Reading the interface of a minibinder for allene oxide cyclase

A phenylalanine sits partway along a strand of our target, an allene oxide cyclase from an unclassified Ruegeria, with an isoleucine and a proline close by. Facing it is a minibinder of 66 residues, with a strand near its start and two helices after that. Every structure here is computed, and every change in binding is a prediction that nobody has measured.

The target, possibly one domain of the full protein: MHRGRRFALTFSAALALASTGYAEEALIGCGTTDLLHSNTSIKFVGANPLQAEVGDRRILHWYLEDLTGLYVGSFDVVTTVMGGTSDMGHYVRVDGSFTLPNGNIFVATTTTLNDATDTMSSGNAQEVIDWAVIGGTGDFSEASGVVSIVVPEKGVNHLENRPITLSITC

The starting binder: MAKVYEFKADPDAAPEDDPKDPEELIEKVKGLIEELEENSDEDDPRFTIPLSRRNLRELIDILENR

A model of the two together, with the target as the first chain:
């Protein structure tokens, strides 16, 4: 007895989100949450924004949205050049604060910062930068874990909104 | 006196000839900074450089991510 099998490959993902609109803020909690981020500005404190020197700072403000585009909160970042040289690469301390309706999450990492003028020498692969959760307030007062931020491949897809994953243990 | 350079999205920026590669973007930014500093008051250490959303995103990537 031969029995034919047919797979319907049409997937109707009816996104019920249209019923909610944008009048409601999205909340996040502990666990794993995927968000999108965008930047509206960068401030550079120092003598030359295109040439890093020890003691220079960069300050970013990020808008955070859930995967449906609903506003979640903001993420503020300070990068401080701690040492290194242009030919060996600068190392930086990066401190960040998530400002959310239900509390704050504080994160930090250390990474390498290349001179802006060395734009053609580095790899073409997308990277993921991990940040340690070092504290929180409100719903996140006992938080620990990791925040992972995607660094896009150089020269490819300079999209406004990029992935950020929070993996928070409370 | 520490200088503060703010690069901001300007929704009215005309993006028609946005540079296609990082080196051209850096040269554009150098020129904008020079023009702004040349025309600014020496006692005001704050500079605001408006860019298209695309150019701003690319500049942030260069300055923060390699």
């Amino acid at each position: 007895m031969h029995r034919g099998r047919r797979f319907a490959l049409t997937f109707s993902a009816a996104l019920a989100l249209a019923s909610t609109g944008y009048a409601e803020e999205a909340l996040i909690g502990c666990g794993t949450t995927d968000l999108l981020h965008s930047n509206t500005s960068i401030k550079f404190v120092g003598a030359n924004p295109l040439q890093a020197e020890v003691g220079d700072r960069r300050i970013l403000h990020w808008y955070l949205e859930d995967l449906t585009g609903l506003y979640v909160g903001s993420f503020d970042v300070v990068t401080t050049v701690m040492g290194g040289t242009s030919d060996m690469g600068h190392y930086v301390r990066v401190d960040g604060s998530f400002t959310l309706p239900n509390g704050n999450i504080f994160v930090a990492t250390t990474t390498t910062l290349n001179d802006a003028t060395d734009t053609m020498s580095s790899g073409n692969a997308q990277e993921v930068i991990d940040w340690a959760v070092i504290g929180g307030t409100g719903d996140f007062s006992e938080a620990s874990g990791v925040v992972s931020i995607v660094v896009p491949e150089k020269g490819v897809n300079h999209l406004e909104n990029r992935p950020i994953t929070l993996s928070i243990t409370c | 006196m520490a200088k503060v350079y703010e690069f901001k999205a300007d929704p009215d920026a005309a993006p028609e000839d946005d540079p296609k590669d990082p080196e051209e973007l850096i040269e554009k930014v150098k020129g904008l900074i020079e023009e702004l500093e040349e025309n600014s008051d020496e006692d005001d250490p704050r500079f605001t450089i408006p860019l298209s959303r695309r150019n701003l995103r690319e500049l942030i990537d260069i300055l923060e991510n390699r």

The binder's strand pairs with the target's along Thr40 to Gly46, its first helix meets the target's Pro49 and Leu50, and its second helix lies across the neighbouring surface. Every replacement is made in the binder, and each step is compared with the current lead, initially the starting design.

1. What is your verdict on leucine in place of Ile33: tighter, looser or the same? About the same, by prediction. Ile33, in the first helix, rests against the target's Pro49, and leucine keeps that contact while also reaching Leu50. Either nonpolar isomer seems adequate here, and the starting design remains the current lead.

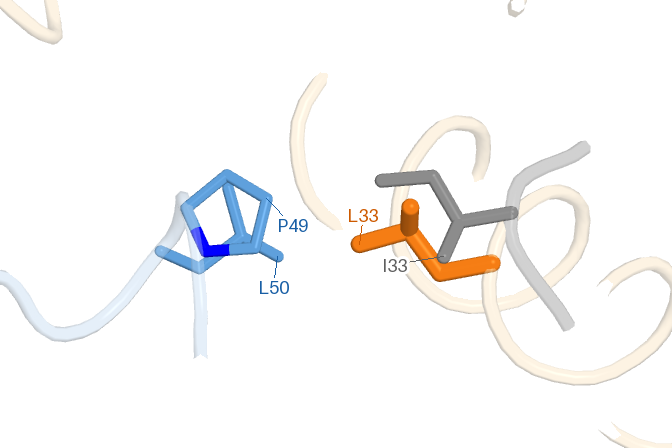
Leucine in place of Ile33 beside the target's Pro49 and Leu50, with the old side chain gray, the new one orange and target residues blue. Each close-up shows one of several predicted models, with close polar atoms joined by dashes; the text counts only contacts that most of the models share.

2. How does lysine in place of Phe7 change affinity? It probably lowers it a great deal. Phe7, on the binder's strand, shares a backbone hydrogen bond with the target's Ile42 and lays its ring against Ile42 and Pro49. With lysine, the model finds no reliable way to seat the binder, presumably because a flexible, charged chain cannot cover that greasy patch.

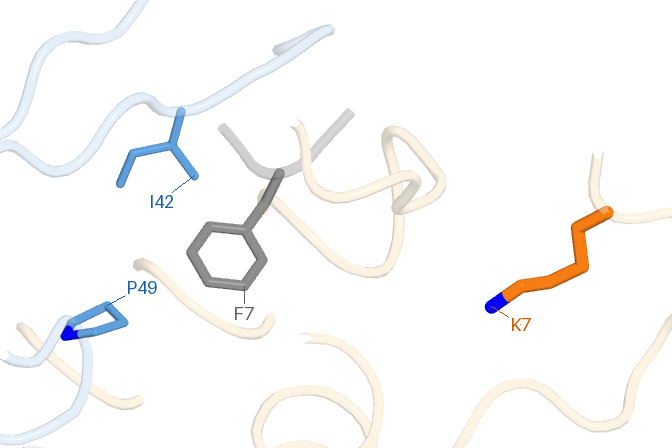
Lysine in place of Phe7, laid onto the earlier design's pose, with the target's Ile42 and Pro49.

3. Would passing over threonine in place of Glu64 mean missing a better binder? No, it is expected to bind about as well. Glu64, late in the second helix, leans on the target's Leu60, whereas the shorter threonine only grazes Ile42 and Leu60. Neither the length nor the charge of glutamate appears essential.

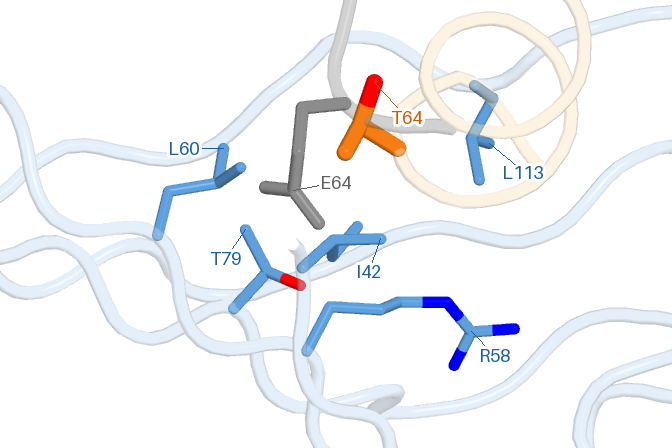
Threonine in place of Glu64, near the target's Ile42, Arg58 and Leu60.

4. With leucine in place of Lys3, lysine in place of Phe7 and aspartate in place of Glu64, would binding suffer? Yes, predicted binding suffers badly. The old residues meet the target at Gly46, at Ile42 and Pro49, and at Leu60 respectively, but the variant has no trustworthy placement. Lysine at position 7 does this alone, so we learn little about its companions.

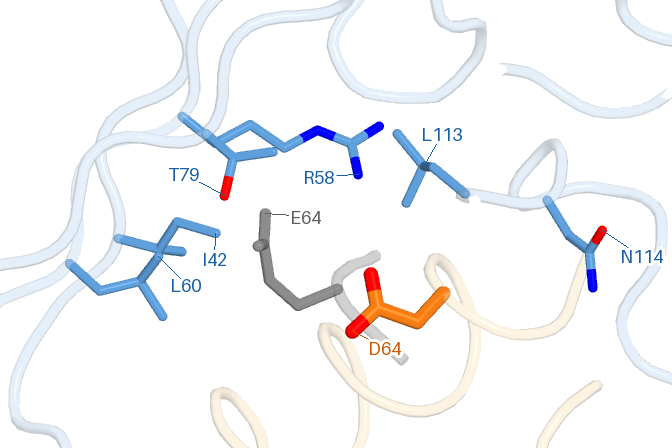
Aspartate in place of Glu64, laid onto the earlier design's pose, near the target's Ile42, Arg58 and Leu60.

5. Which way does affinity move with serine in place of Lys3? In the model it stays put. This strand residue holds the target's Gly46 through a hydrogen bond between backbones, which serine makes just as lysine does. That is probably why the side chain matters so little.

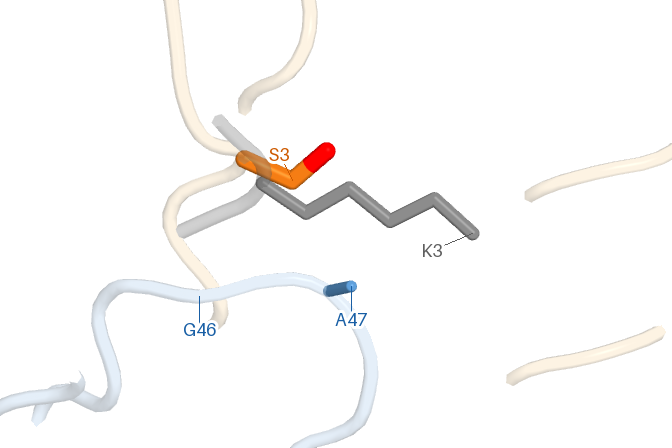
Serine in place of Lys3, with the target's Gly46 and Ala47.

6. Tighter, looser or the same with arginine in place of Asn65? Tighter, the prediction says. Asn65, at the end of the second helix, has no lasting contact, while arginine reaches the target's Glu127 and forms a salt bridge. That pairing plausibly outweighs both the nearby positive charge of the target's Lys154 and the lost contact between the binder's Ile26 and the target's Leu50. This variant becomes the current lead.

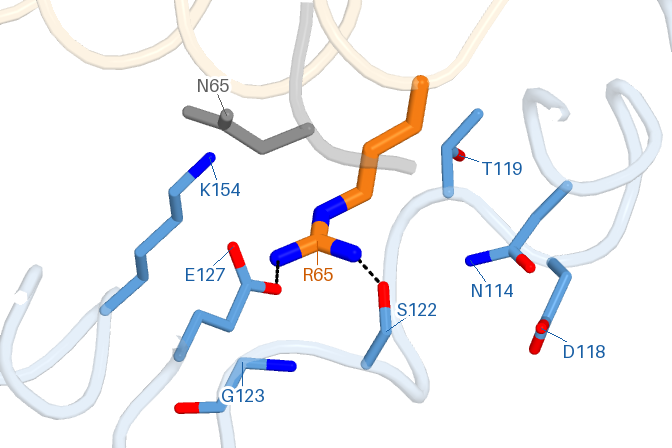
Arginine in place of Asn65, the old binder laid onto the new pose, with the target's Asn114, Glu127 and Lys154.

7. What happens to affinity with serine in place of Arg57, aspartate in place of Glu58 and glutamine in place of Arg66? It is probably unchanged. In the second helix, Arg57 lies against the target's His158 and Arg162, while serine hydrogen bonds to the His158 backbone and touches Leu159. Aspartate loses Glu58's contact with His158. At the binder's tip, glutamine trades contacts with the target's Leu50, Arg58, His90 and Ala116 for a backbone bond to Asn114. These changes may cancel, or each may matter little.

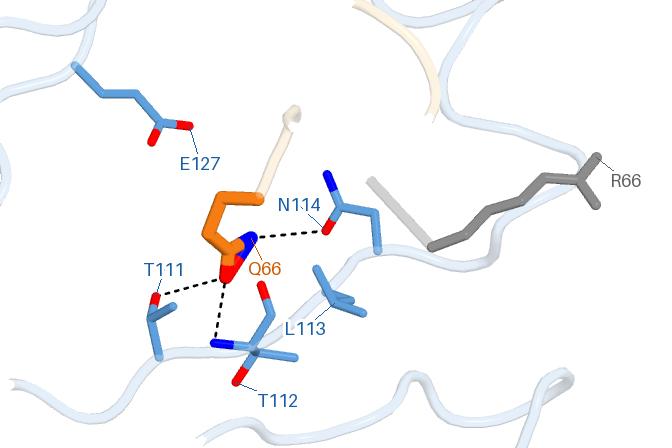
Glutamine in place of Arg66, the old binder laid onto the new pose, near the target's Leu113, Asn114 and Glu127.

8. If we set aside isoleucine in place of Ala9, do we overlook a better binder? No, computed binding is much the same. Ala9, on the strand, touches the target's Thr40 and bonds to its backbone. Isoleucine keeps the touch without the hydrogen bond, so there seems to be room for bulk but no clear reward.

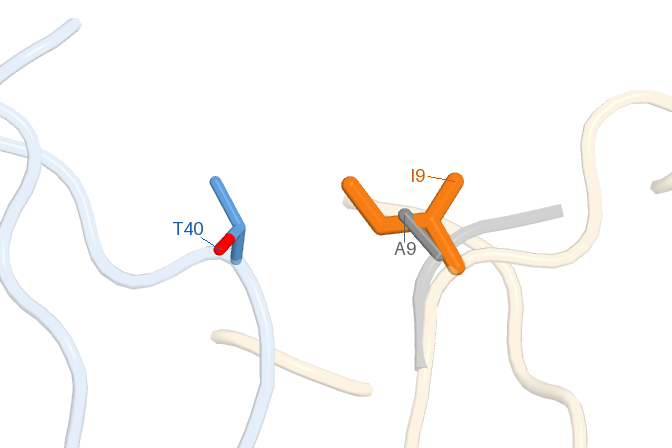
Isoleucine in place of Ala9, beside the target's Thr40.

9. Would binding suffer with methionine in place of Tyr5? Yes, the predicted loss is large. From the strand, Tyr5 covers the target's Phe44 and Pro49 and hydrogen bonds to the backbone of Ala47. Methionine keeps the strand pairing and the Pro49 contact, but loses the packing against Phe44 and the bond to Ala47. New helix contacts with the target's Leu50 and Leu60 do not compensate, which suggests that the ring, its hydroxyl or both are needed.

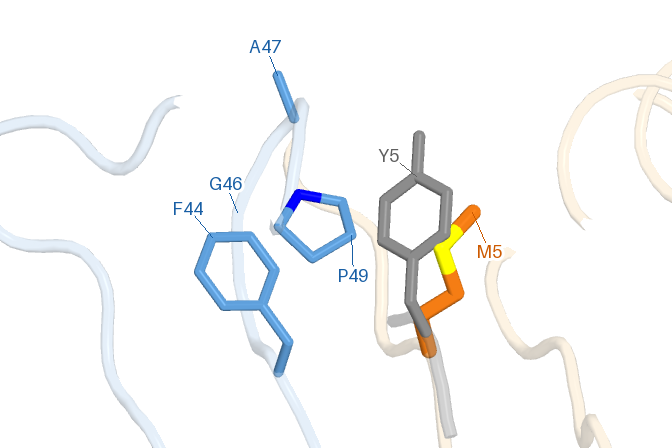
Methionine in place of Tyr5, with the target's Phe44, Ala47 and Pro49.

10. In which direction does arginine in place of Leu63 take affinity? Downward, according to the model. Leu63, in the second helix, nestles against the target's Ile42, and a backbone hydrogen bond links it to Arg58. Arginine keeps that bond, lies along Arg58 and forms a salt bridge with Asp115, but leaves Ile42. Nonpolar cover there is apparently worth more than the new charge pair.

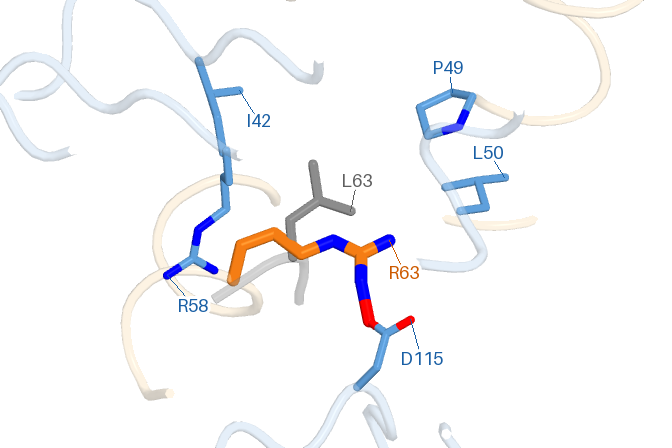
Arginine in place of Leu63, with the target's Ile42, Arg58 and Asp115.

11. How would you judge phenylalanine in place of Ala2, isoleucine in place of Leu56 and histidine in place of Leu63? Predicted binding is far looser. Near the binder's start, phenylalanine settles against the target's Val45 and Gly46, where alanine only brushes Val45. Position 56 shifts from the target's Thr40 to Ser41, and histidine gives up Ile42 and scarcely reaches Arg58. That last loss echoes step 10, although we cannot apportion the blame.

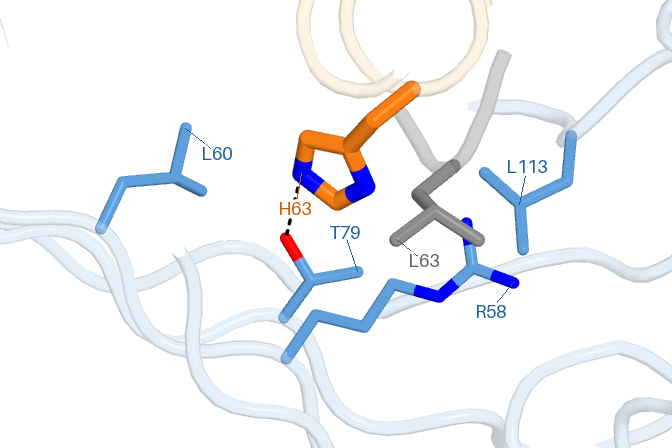
Histidine in place of Leu63, the old binder laid onto the new pose, near the target's Arg58 and Leu60.

12. How does arginine in place of Glu6 affect affinity? It probably lowers it. Both side chains lie against the target's Lys43 from the binder's strand, so the likely difference is charge: a negative neighbour for that lysine becomes a positive one. Elsewhere, the binder's Arg65 gains a backbone bond to the target's Asn114, and Ile60 loses touch with the target's Asn39.

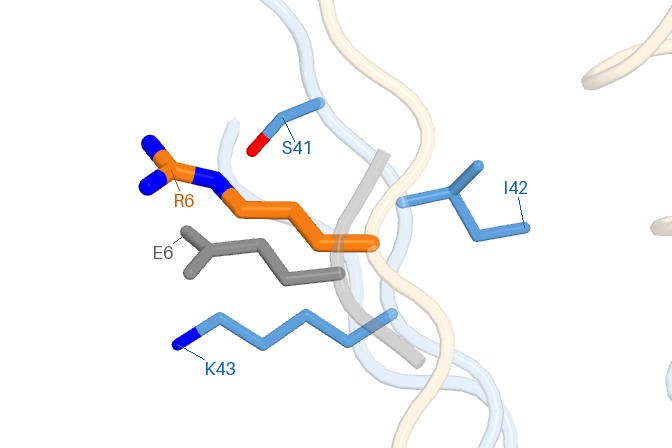
Arginine in place of Glu6, with the target's Ser41, Ile42 and Lys43.

13. Would skipping glutamate in place of Leu56 cost us a better binder? No, its expected binding declines sharply. Leu56 sets the second helix against the target's Thr40, while glutamate finds no stable partner. The binder also loses Phe7's packing with the target's Ile42 and Ala9's backbone bond to Thr40. Despite a new salt bridge from the binder's Arg57 to the target's Glu160, a charge at position 56 seems to unsettle the neighbouring strand.

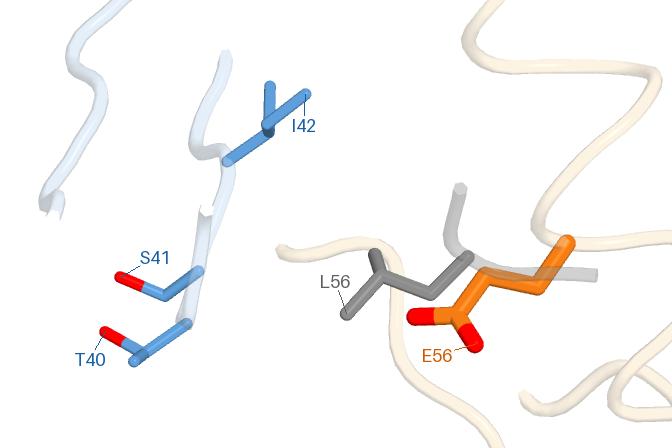
Glutamate in place of Leu56, with the target's Thr40, Ser41 and Ile42.

14. If we put alanine in place of Leu63, does binding suffer? Yes, severely, in the prediction. Alanine keeps the backbone bond with the target's Arg58 and touches Phe44, but no longer reaches Ile42. The binder's Tyr5 also loses its packing with Phe44 and its bond to Ala47. Being nonpolar is apparently not enough: the side chain seems to need bulk as well.

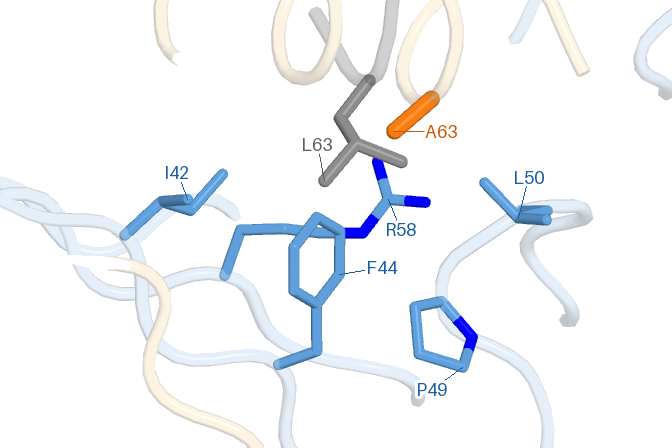
Alanine in place of Leu63, with the target's Ile42, Phe44 and Arg58.

15. Where does affinity go with tryptophan in place of Arg57? Nowhere much, as computed. Arginine lies against the target's His158 and Arg162, uncomfortably near the latter's like charge. Tryptophan removes that repulsion and rests on Ser38 and Arg162, while the binder's Ile60 loses the target's Asn39. Taken with step 7, this suggests a tolerant position.

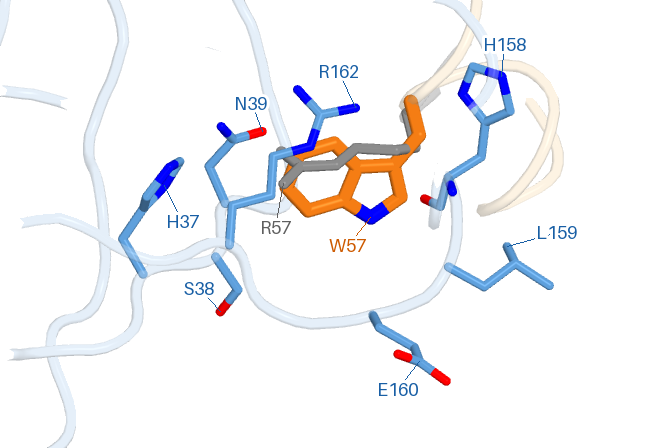
Tryptophan in place of Arg57, with the target's Ser38, His158 and Arg162.

16. What is your call on glutamate in place of Tyr5, phenylalanine in place of Glu6 and phenylalanine in place of Arg65? Much looser, by prediction. The model cannot place this binder convincingly. It gives up the ring against the target's Phe44 and Pro49, the acid beside Lys43 and the partner for Glu127. Earlier steps suggest that all three matter, but this one cannot separate them.

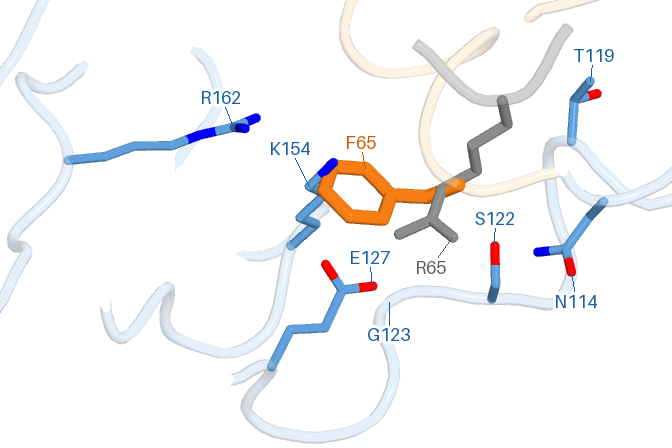
Phenylalanine in place of Arg65, laid onto the earlier design's pose, near the target's Glu127 and Lys154.

17. How does affinity respond to lysine in place of Leu59, tyrosine in place of Ile62 and methionine in place of Arg65? It probably falls. All three lie in the second helix, and the binder shifts on the target. Lysine skims the target's Pro49 and Leu50, where leucine has no firm contact; tyrosine loses Ile62's contact with Thr119; and methionine cannot form the salt bridge to Glu127. The bridge from the binder's Asp61 to the target's Arg162 also goes. Lost charge pairs may contribute, though no replacement is isolated.

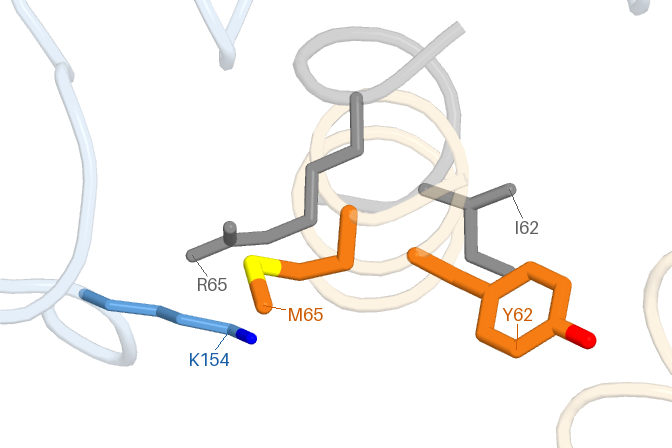
Methionine in place of Arg65 and tyrosine in place of Ile62, the old binder laid onto the new pose, with the target's Lys154.

18. Would we miss a better binder by passing over isoleucine in place of Ala9, alanine in place of Arg57 and methionine in place of Leu63? Yes, this one is predicted to bind better. Isoleucine keeps both the backbone bond and the contact with the target's Thr40. Alanine removes the like charge beside Arg162 and touches Leu159, as the binder's Leu56 now does too. Methionine holds on to the target's Ile42 and extends over Phe44 and Arg58. Broader nonpolar contact may outweigh the loss of the binder's Asp61 salt bridge, but the credit belongs to the set, which joins Arg65 in the current lead.

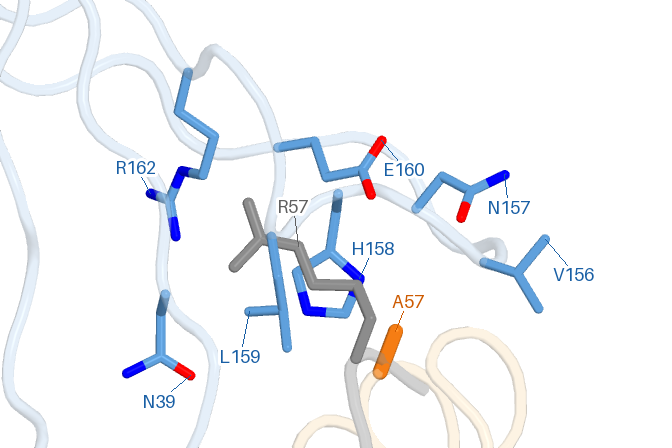
Alanine in place of Arg57, with the target's His158, Leu159 and Arg162.

19. With arginine in place of Lys3, tryptophan in place of Phe7 and lysine in place of Glu64, would binding be hurt? Yes, modelled binding drops steeply. Arginine keeps the backbone bond to the target's Gly46, and tryptophan keeps the contacts with Ile42 and Pro49. Lysine leaves the target's Arg58, where Glu64 now rests, and the binder's Met63 and Leu56 lose the target's Phe44 and Thr40 respectively. Crowding by the larger ring or repulsion from Arg58 could be responsible; the contacts do not settle it.

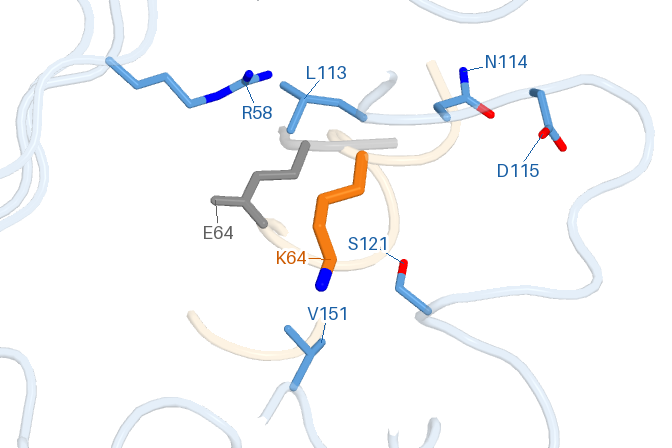
Lysine in place of Glu64, near the target's Arg58, Leu113 and Asn114.

The best design is therefore that of step 18, carrying Ile9, Ala57, Met63 and Arg65, and it is predicted to bind far better than the start.

Its sequence: MAKVYEFKIDPDAAPEDDPKDPEELIEKVKGLIEELEENSDEDDPRFTIPLSRRNLAELIDIMERR

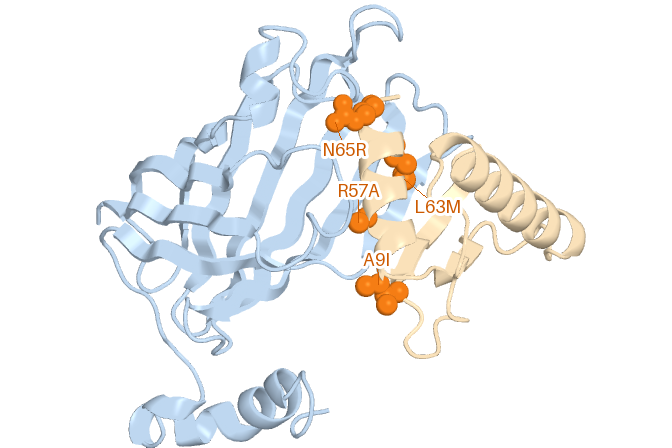
The whole final complex, with the target pale blue, the binder pale orange and the side chains that differ from the start as orange spheres.

So what does this target want? The predictions favor a strand paired along its Thr40 to Gly46, presenting Tyr5 to Phe44, Pro49 and the Ala47 backbone, and Phe7 to Ile42 and Pro49. Between those rings, the binder's Glu6 suits the target's Lys43. From the second helix, they favor leucine at position 56 against the target's Thr40 and a sizeable nonpolar chain, leucine or methionine, at position 63 against Ile42. Arginine is preferred to asparagine at position 65, though in the final model it lies against the target's Asp115, so its bridge to Glu127 is not a fixture. Binder positions 3, 9, 33 and 57 appear more forgiving.

The predictions argue against removing either aromatic ring, putting charge at binder positions 7, 56 or 63, shrinking position 63, or facing the target's Lys43 with another positive side chain.